The target is a bacterial DUF2250 domain-containing protein.

Target sequence: MRKLTPSERSILDRLIFPESFDVIQEETELAYGELRDDIINLMNSRLIEVVESEQSPKNSIQWFDSDNIKESTYRITKSGIKHMKQVKR

Starting antibody Fv, numbered sequentially along each chain: VH: QVQLQQSGPRLVRPSQTLSLTCAISGDSITSEDYSWSWIRQSPSRGLEWLGRTYPAEGVTNDYAVSVKSRITVNPDTSRNQFTLQLNSVTPEDTALYYCAREVLEIDTFLFDYWGQGTLVTVSS VL: QSALTQPASVSGSPGQSITISCTGTSSNPGLRFHATWYQQHPDKAPKVLLYYVSKRASGVSSRFSGSKSGNTASLTISGLQAEDQADYHCSSLLNISTWVFGGGTKLTVL

Co-folded model of the target and the binder:
């Protein structure tokens, strides 16, 4: 189980409910590049996933890639919750 | 079947440490499925979550910001119980204290079993 | 400290319906809000009534229902009965590490 960075933990802590990239950035105060890289790493570790926003249903299927990263909504996975419970600072 | 039984003193002097114990029966404190929380209740503040322990495979604790500098929650896995220690108490810490089993899963966030409650008075 | 606001008291007559509100105050928890409601009779610990906004705990009457709209979760009790006289508490997560409760609502059945 890999160790999470402080910024990654801050992101996961806020994703118990679905949140957009812009809201995550506002709440964590991370720079765009740092948040982008953290989202990619968390996605690759399967600790977060892309979900459809309850407040902004989309007309087309959204696939996660680098072109969609700012337009996506994310939520913590079951694995992410377990990770946050078991690994301590 | 699960029961949480509380114990500890009911009167504590200001500046001292409030210490309470919660004994668990019908479940294991080390279950990966649950965390174990302390919650208090007063007329002026209502219910207030204080903190939790998750002692499955290593110990993880989280505390409310309002008490973080003064609180410790310690599991005792050999006795299947956990304790609350709250340092440097004042009369504002007078409350009915509960322990509770915490469920935090996708789409389920609740405390399903509670202790009987312990009224702790902080007074000189 | 109540991050969630509830009315201090509500009353109703037997057979009526009443609604208890729970509103986020400062960090928009209503938009991310999955309310849990507890019922508490005098001298008893709280008992789960509803969770995930509207799901009833085992053994809870269908007279109890929940909803949310914007920043507010609501508990509705239809067909009020004397046994419904109790305190009602809402709760939610601000994040994985932090629970919040409302201030509580005393329901009186007249």
């Amino acid at each position: 189980m890999r160790k999470l960075t402080p910024s990654e933990r801050s992101i996961l802590d806020r994703l118990i409910f679905p949140e957009s990239f812009d809201v995550i950035q506002e709440e964590t105060e991370l720079a765009y590049g740092e948040l982008r890289d953290d989202i990619i790493n968390l996605m690759n570790s399967r600790l977060i996933e892309v979900v459809e926003s309850e407040q902004s249903p989309k007309n087309s299927i959204q696939w996660f890639d680098s072109d969609n990263i700012k337009e996506s909504t994310y939520r913590i996975t079951k694995s992410g919750i377990k990770h946050m419970k078991q690994v301590k600072r | 079947q699960v029961q949480l039984q509380q114990s500890g003193p009911r009167l504590v002097r200001p500046s001292q440490t409030l210490s309470l114990t919660c004994a668990i029966s019908g479940d294991s404190i080390t279950s990966e499925d649950y965390s174990w929380s302390w919650i208090r209740q007063s007329p002026s503040r209502g219910l207030e979550w204080l903190g939790r322990t998750y002692p499955a495979e290593g110990v993880t604790n989280d505390y409310a910001v309002s008490v973080k500098s003064r609180i410790t929650v310690n599991p005792d896995t050999s006795r299947n119980q956990f304790t609350l220690q709250l340092n440097s108490v004042t009369p504002e810490d007078t409350a009915l204290y509960y322990c509770a089993r915490e469920v935090l899963e996708i789409d389920t966030f609740l405390f399903d079993y509670w202790g009987q409650g312990t009224l702790v008075t902080v007074s000189s | 400290q109540s991050a969630l606001t509830q009315p201090a008291s509500v009353s109703g007559s037997p057979g009526q319906s009443i609604t208890i509100s729970c509103t986020g105050t400062s960090s928009n928890p209503g938009l991310r809000f999955h309310a849990t409601w507890y019922q508490q009779h005098p001298d008893k610990a709280p008992k789960v009534l509803l969770y995930y906004v509207s799901k009833r705990a085992s053994g809870v009457s269908s007279r109890f229902s929940g909803s949310k709209s914007g920043n507010t979760a609501s508990l509705t009790i239809s067909g009020l009965q004397a046994e419904d006289q109790a305190d009602y508490h809402c709760s939610s997560l601000l994040n994985i590490s932090t629970w919040v409760f409302g201030g509580g609502t005393k329901l009186t059945v007249l």

All structures and binding outcomes here are computed predictions, not measurements.

## Step 1: CDR-H2 and CDR-L1

Is the interaction with the target likely to be reinforced by heavy-chain Y54->T / light-chain L31->N?

No, it is predicted to stay much as it is, so the starting sequence remains the working design. Heavy-chain Y54 rests against target K85 and Q86, while the smaller threonine reaches only K85. Light-chain position 31 has no lasting contact in either form.

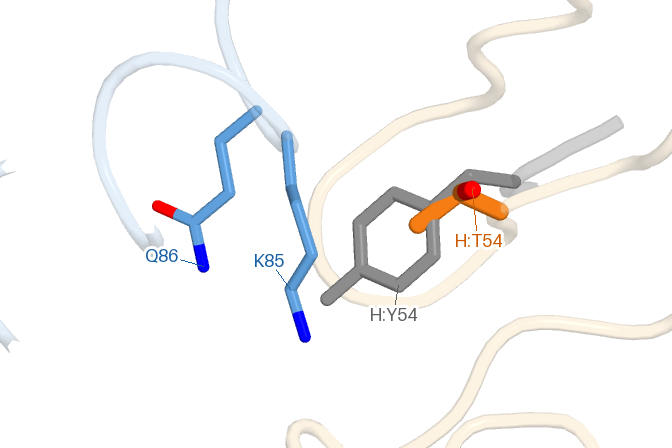
Heavy-chain Y54->T beside target K85 and Q86, with the old side chain gray, the new one orange and target residues blue. These views use one predicted model apiece and draw its polar contacts as dashes; the text follows the consensus of the predictions, so the two can differ.

## Step 2: CDR-H2, CDR-H3 and CDR-L1

Does heavy-chain T60->S / heavy-chain F109->Y / light-chain H34->N make the binder stick better?

No, predicted binding stays roughly where it was, and the changes are dropped. Serine keeps threonine's hydrogen bond to the target K85 backbone but loses its packing against K85 and K88. Tyrosine trades packing on target I16 for a hydrogen bond to its backbone, and both tyrosine and asparagine still meet target F17.

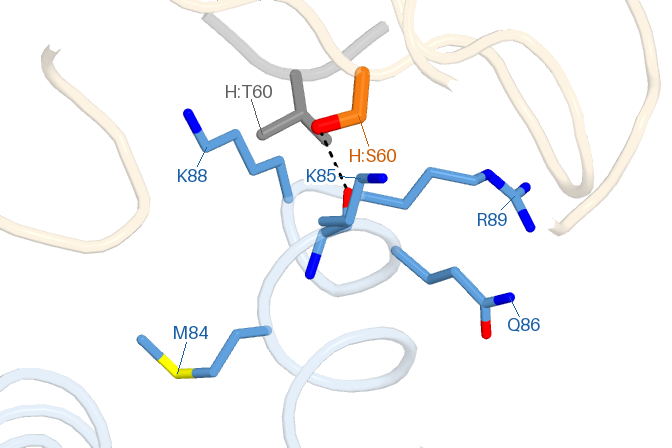
Heavy-chain T60->S beside target M84, K85, Q86 and K88.

## Step 3: Heavy-chain 60

Consider heavy-chain T60->E. Does it raise, lower or preserve binding?

It lowers predicted binding, so threonine stays. This CDR-H2 residue packs against target K85 and K88 and hydrogen-bonds to the K85 backbone. Glutamate might seem suited to those lysines, but the variant cannot be placed reliably on the target. One possibility is that the site needs a short side chain able to donate a hydrogen bond.

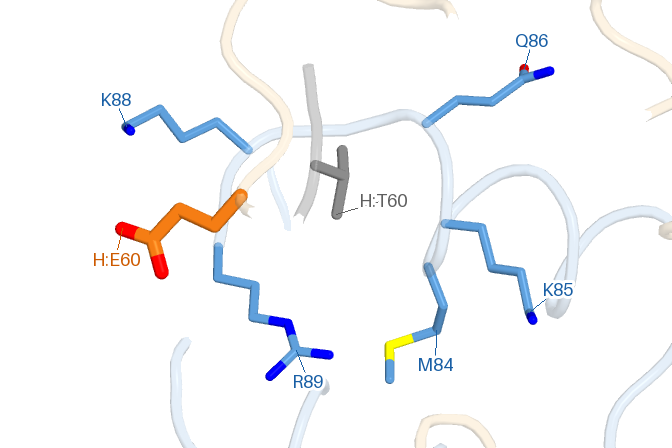
Heavy-chain T60->E beside target M84, K85, Q86 and K88.

## Step 4: Heavy-chain 106

Is the heavy-chain I106->A variant an improvement over the working design?

No, it is a predicted setback and is discarded. In CDR-H3, isoleucine lies against target T77 and I81, whereas alanine only grazes target I16, I76 and I81. Heavy-chain L104 and F109 also lose their packing on target I81 and F17, respectively. A methyl group is probably too small to cover this largely nonpolar patch.

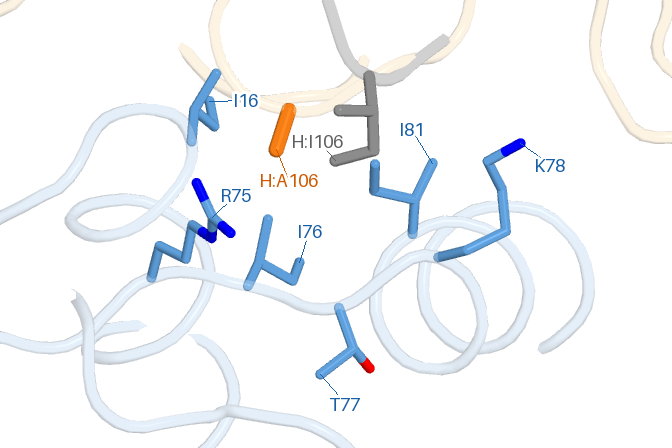
Heavy-chain I106->A among target I16, I76, T77 and I81.

## Step 5: Light-chain 29 and 95

Does light-chain P29->K / light-chain N95->R hurt binding?

No, it is predicted to help, and both changes enter the working design. In CDR-L1, lysine brushes target E27, where proline had no stable contact. In CDR-L3, arginine packs against target D13 as asparagine did. Added positive charge plausibly suits these acidic residues, though this step cannot assign the gain to either change.

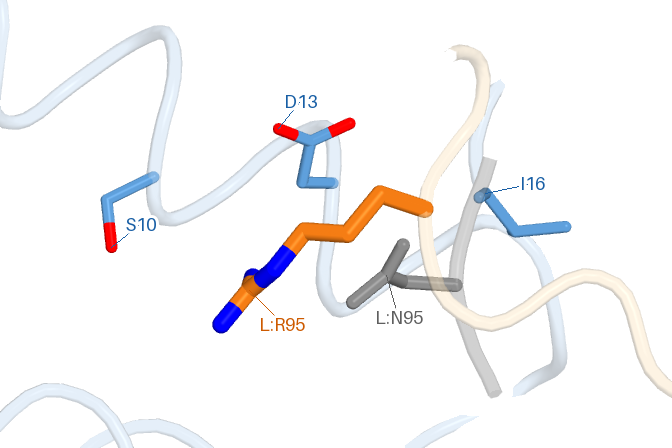
Light-chain N95->R near target S10, D13 and I16.

## Step 6: Heavy-chain 106

Is heavy-chain I106->L likely to reinforce the interaction?

Yes, the modelled interaction is stronger, and leucine is carried forward. Isoleucine in the working design touches target I76, T77, K78 and I81, while leucine here touches only I81, so local packing does not explain the gain.

The binder also shifts. The heavy-chain L104 backbone hydrogen-bonds to target K85, light-chain K29 forms a salt bridge with target E19, and light-chain F33 meets target F17. Some heavy-chain contacts are lost, but leucine's different branching may permit a better overall fit while keeping hydrophobic bulk.

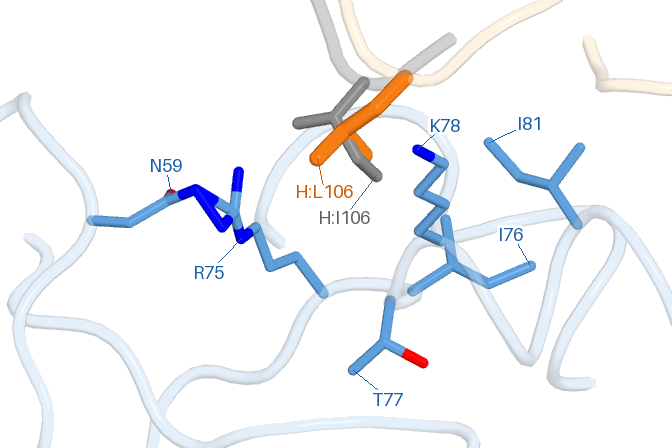
Heavy-chain I106->L beside target I76, T77, K78 and I81.

## Step 7: Heavy-chain 104

Would heavy-chain L104->D make the binder hold the target more tightly?

No, predicted binding becomes far worse, and leucine stays. Its backbone hydrogen bond to target K85 gives way to packing and a salt bridge between aspartate and that lysine. However, the binder moves, separating light-chain K29 from target E19 and light-chain F33 from target F17 and P18. The new charge pair may not repay that disruption or the cost of stripping water from a carboxylate in CDR-H3.

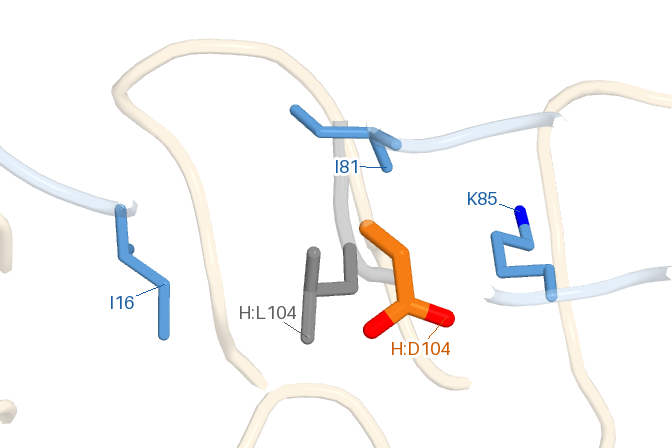
Heavy-chain L104->D near target I16, I81 and K85.

## Step 8: Light-chain 33

Take light-chain F33->E. Is binding raised, lowered or preserved?

It is raised in the prediction, and glutamate joins the working design. This CDR-L1 position goes from touching target F17 and P18 to touching only F17, and the heavy-chain L104 backbone loses its hydrogen bond to target K85. The contacts offer no clear reason for the improvement.

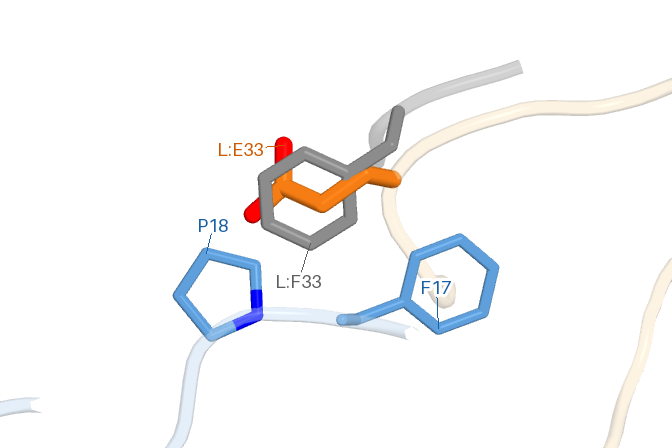
Light-chain F33->E beside target F17 and P18.

## Step 9: CDR-H1, CDR-H2 and CDR-L1

Does heavy-chain S35->Y / heavy-chain T60->N / light-chain H34->A improve on the working design?

Yes, it is a computed improvement, and all three changes are kept. Tyrosine reaches target K85, where serine had no regular partner. Alanine retains histidine's contact with target F17.

Threonine at heavy-chain 60 hydrogen-bonds to the target backbone at K85 and Q86. Asparagine extends this to the target M84 backbone and to K88, and also packs against K85 and Q86. Its amide can both donate and accept hydrogen bonds, which plausibly suits this stretch, although its contribution is not tested alone.

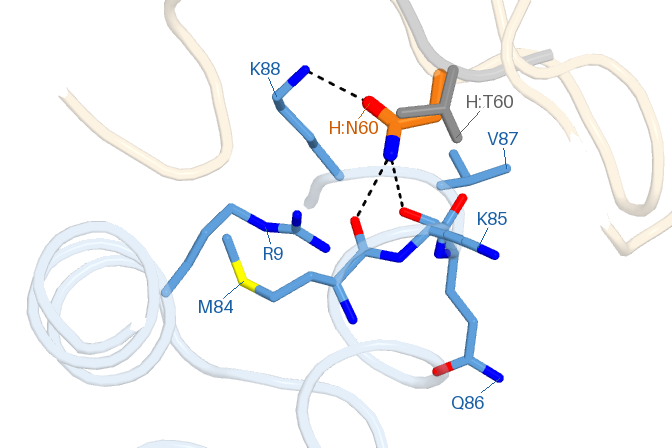
Heavy-chain T60->N alongside target M84, K85, Q86, V87 and K88.

## Step 10: Light-chain 29

Does light-chain K29->G weaken binding?

No, predicted binding is essentially unchanged, and the working design keeps lysine. By now, that lysine forms salt bridges with target E19 and E27. Glycine gives these up, while light-chain R32 gains packing on target F17. The bridges may be worth little because water competes for surface charges, or the new packing may compensate.

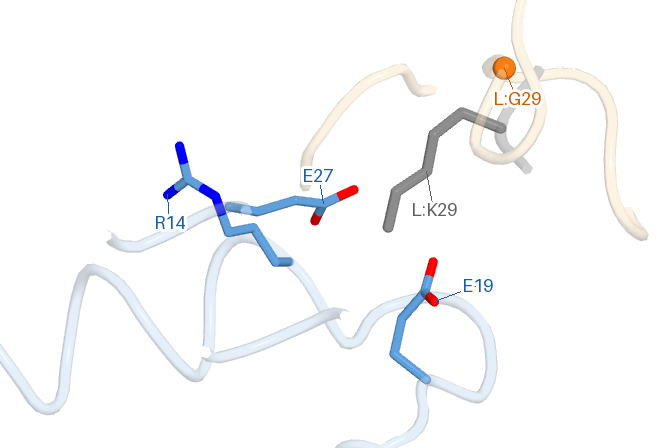
Light-chain K29->G near target R14, E19 and E27.

## Step 11: Heavy-chain 105

Is the interaction likely to be strengthened by heavy-chain E105->D?

No, it is expected to remain about the same, so glutamate stays in CDR-H3. Glutamate forms a salt bridge with target K85, while the shorter aspartate merely skims target K78 and I81. This suggests that the bridge is dispensable, at least while the negative charge remains.

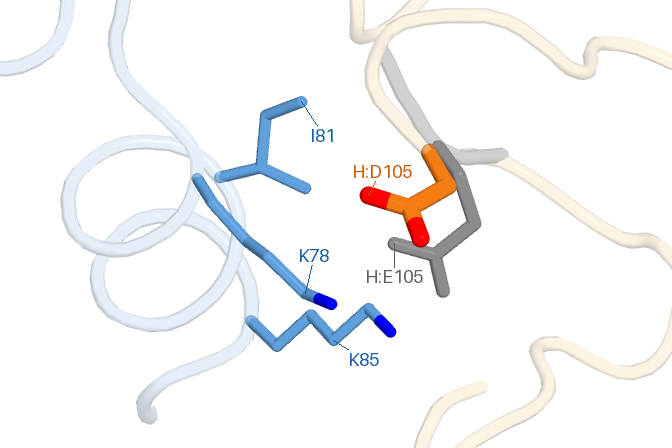
Heavy-chain E105->D near target K78, I81 and K85.

## Step 12: Light-chain 29

Does the binder stick better with light-chain K29->H?

No, computed binding holds roughly level, and histidine is not adopted. Lysine's salt bridges to target E19 and E27 vanish with no steady replacement, though heavy-chain D107 pairs with target R75 elsewhere. As with glycine, the result suggests that this CDR-L1 position is tolerant.

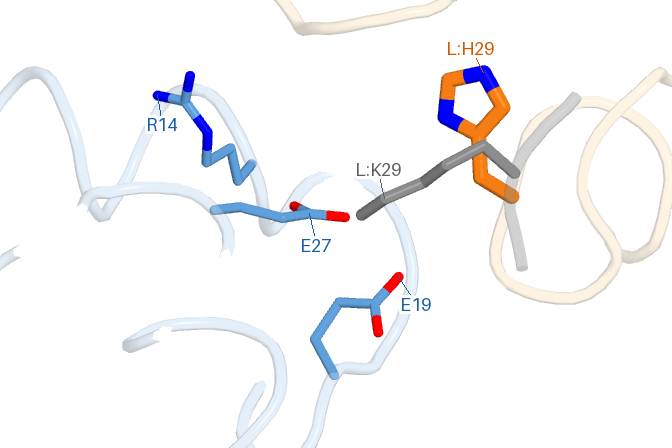
Light-chain K29->H near target R14, E19 and E27.

## Step 13: Light-chain 29 and 33

Consider light-chain K29->P / light-chain E33->N. Does binding rise, fall or hold?

It holds in the prediction, and neither change is retained. The restored proline gives up the salt bridges to target E19 and E27 and only grazes E19. Asparagine meets target F17 as glutamate did, so a negative charge seems unnecessary there. Proline's harmless return hints that light-chain R95 mattered more in step 5, although the surrounding design has since changed.

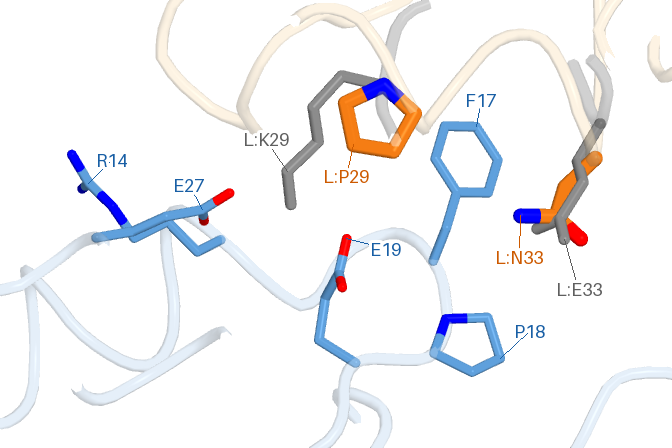
Light-chain K29->P / light-chain E33->N near target F17, P18, E19 and E27.

## Step 14: CDR-H2, CDR-L1 and CDR-L3

Is the heavy-chain E57->K / light-chain R32->K / light-chain S97->G variant better than the working design?

No, it is predicted to bind less well and is set aside. Heavy-chain 57 goes from brushing target Q86 and V87 to brushing only Q86, and light-chain 32 loses a faint contact with target E19. Glycine keeps the backbone hydrogen bond to target D13 but lacks the one made by serine's hydroxyl.

Heavy-chain N60 and N61 also lose their hydrogen bonds to target K88. The missing hydroxyl could contribute, as could added positive charge near a lysine-rich part of the target, but the effects cannot be separated.

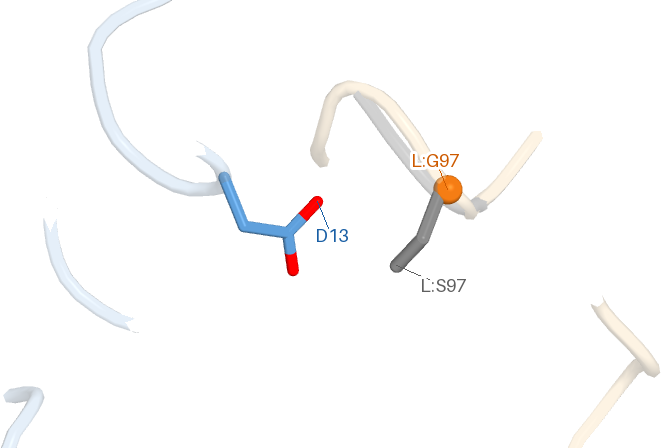
Light-chain S97->G beside target D13.

## Step 15: Heavy-chain 58

Does heavy-chain G58->Y harm binding?

No, modelled binding hardly moves, and glycine remains. Glycine just reaches target V87, whereas tyrosine lies against target K88. Nearby in CDR-H2, heavy-chain N60 gains a hydrogen bond to the target backbone at V87 but loses those at M84 and Q86. The ring appears to rearrange the contacts without a net benefit.

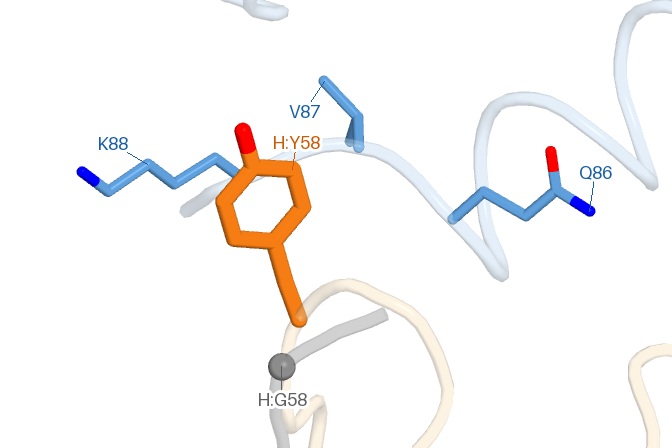
Heavy-chain G58->Y beside target Q86, V87 and K88.

## Step 16: Light-chain 30, 33 and 96

Is light-chain G30->N / light-chain E33->M / light-chain I96->V likely to reinforce the interaction?

No, its predicted strength is about the same, and the changes are left out. Asparagine packs against target F17, which glycine only skimmed, while methionine gives up glutamate's F17 contact and grazes target P18. Valine keeps isoleucine's backbone hydrogen bonds to target D13 and its packing on D13, I16 and M84, but falls short of I76. Light-chain R95 loses its salt bridge to target D13 as heavy-chain D107 gains one to target R75, so gains and losses may cancel.

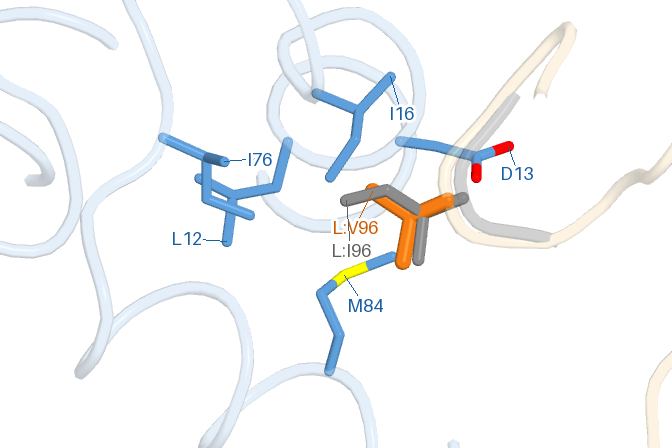
Light-chain I96->V among target D13, I16, I76 and M84.

## The resulting design

Which design comes out best?

It is the working design from step 9, predicted to bind far better than the start, with a confidently modelled interface. It carries heavy-chain S35->Y / T60->N / I106->L and light-chain P29->K / F33->E / H34->A / N95->R.

Final sequence: VH: QVQLQQSGPRLVRPSQTLSLTCAISGDSITSEDYYWSWIRQSPSRGLEWLGRTYPAEGVNNDYAVSVKSRITVNPDTSRNQFTLQLNSVTPEDTALYYCAREVLELDTFLFDYWGQGTLVTVSS VL: QSALTQPASVSGSPGQSITISCTGTSSNKGLREAATWYQQHPDKAPKVLLYYVSKRASGVSSRFSGSKSGNTASLTISGLQAEDQADYHCSSLLRISTWVFGGGTKLTVL

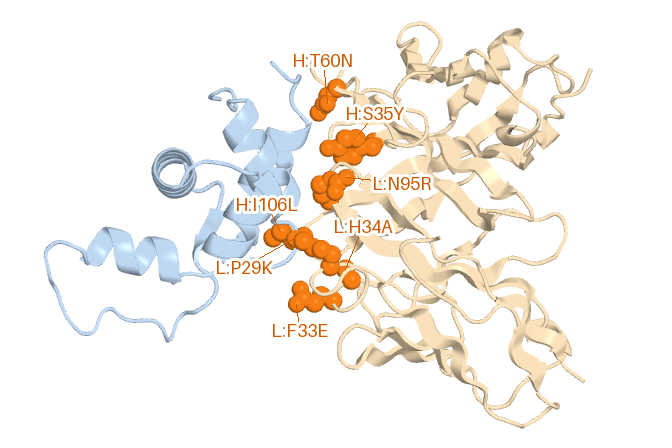
The whole final complex, with the target pale blue, the binder pale orange and side chains that differ from the start as orange spheres.

What does this target want from a binder?

The predictions favor hydrophobic cover for target I16, F17, I76, I81 and M84. This comes from leucine at heavy-chain 106, an aromatic ring at heavy-chain 109 and a branched aliphatic residue at light-chain 96.

Around that patch, they favor hydrogen-bonding groups. Light-chain R95, S97 and the I96 backbone surround target D13. A short, neutral polar residue at heavy-chain 60, asparagine in the best design, follows the target backbone from M84 to Q86. Heavy-chain Y35 and Y54 rest on target K85, while heavy-chain N61 and D62 engage target K88.

Light-chain 29 accepts varied side chains, and light-chain 33 does better with glutamate than phenylalanine without appearing to need the charge. The predictions disfavor alanine at heavy-chain 106 and the combined changes of step 14. They also disfavor glutamate at heavy-chain 60 and especially aspartate at heavy-chain 104, even though target lysines lie close to both.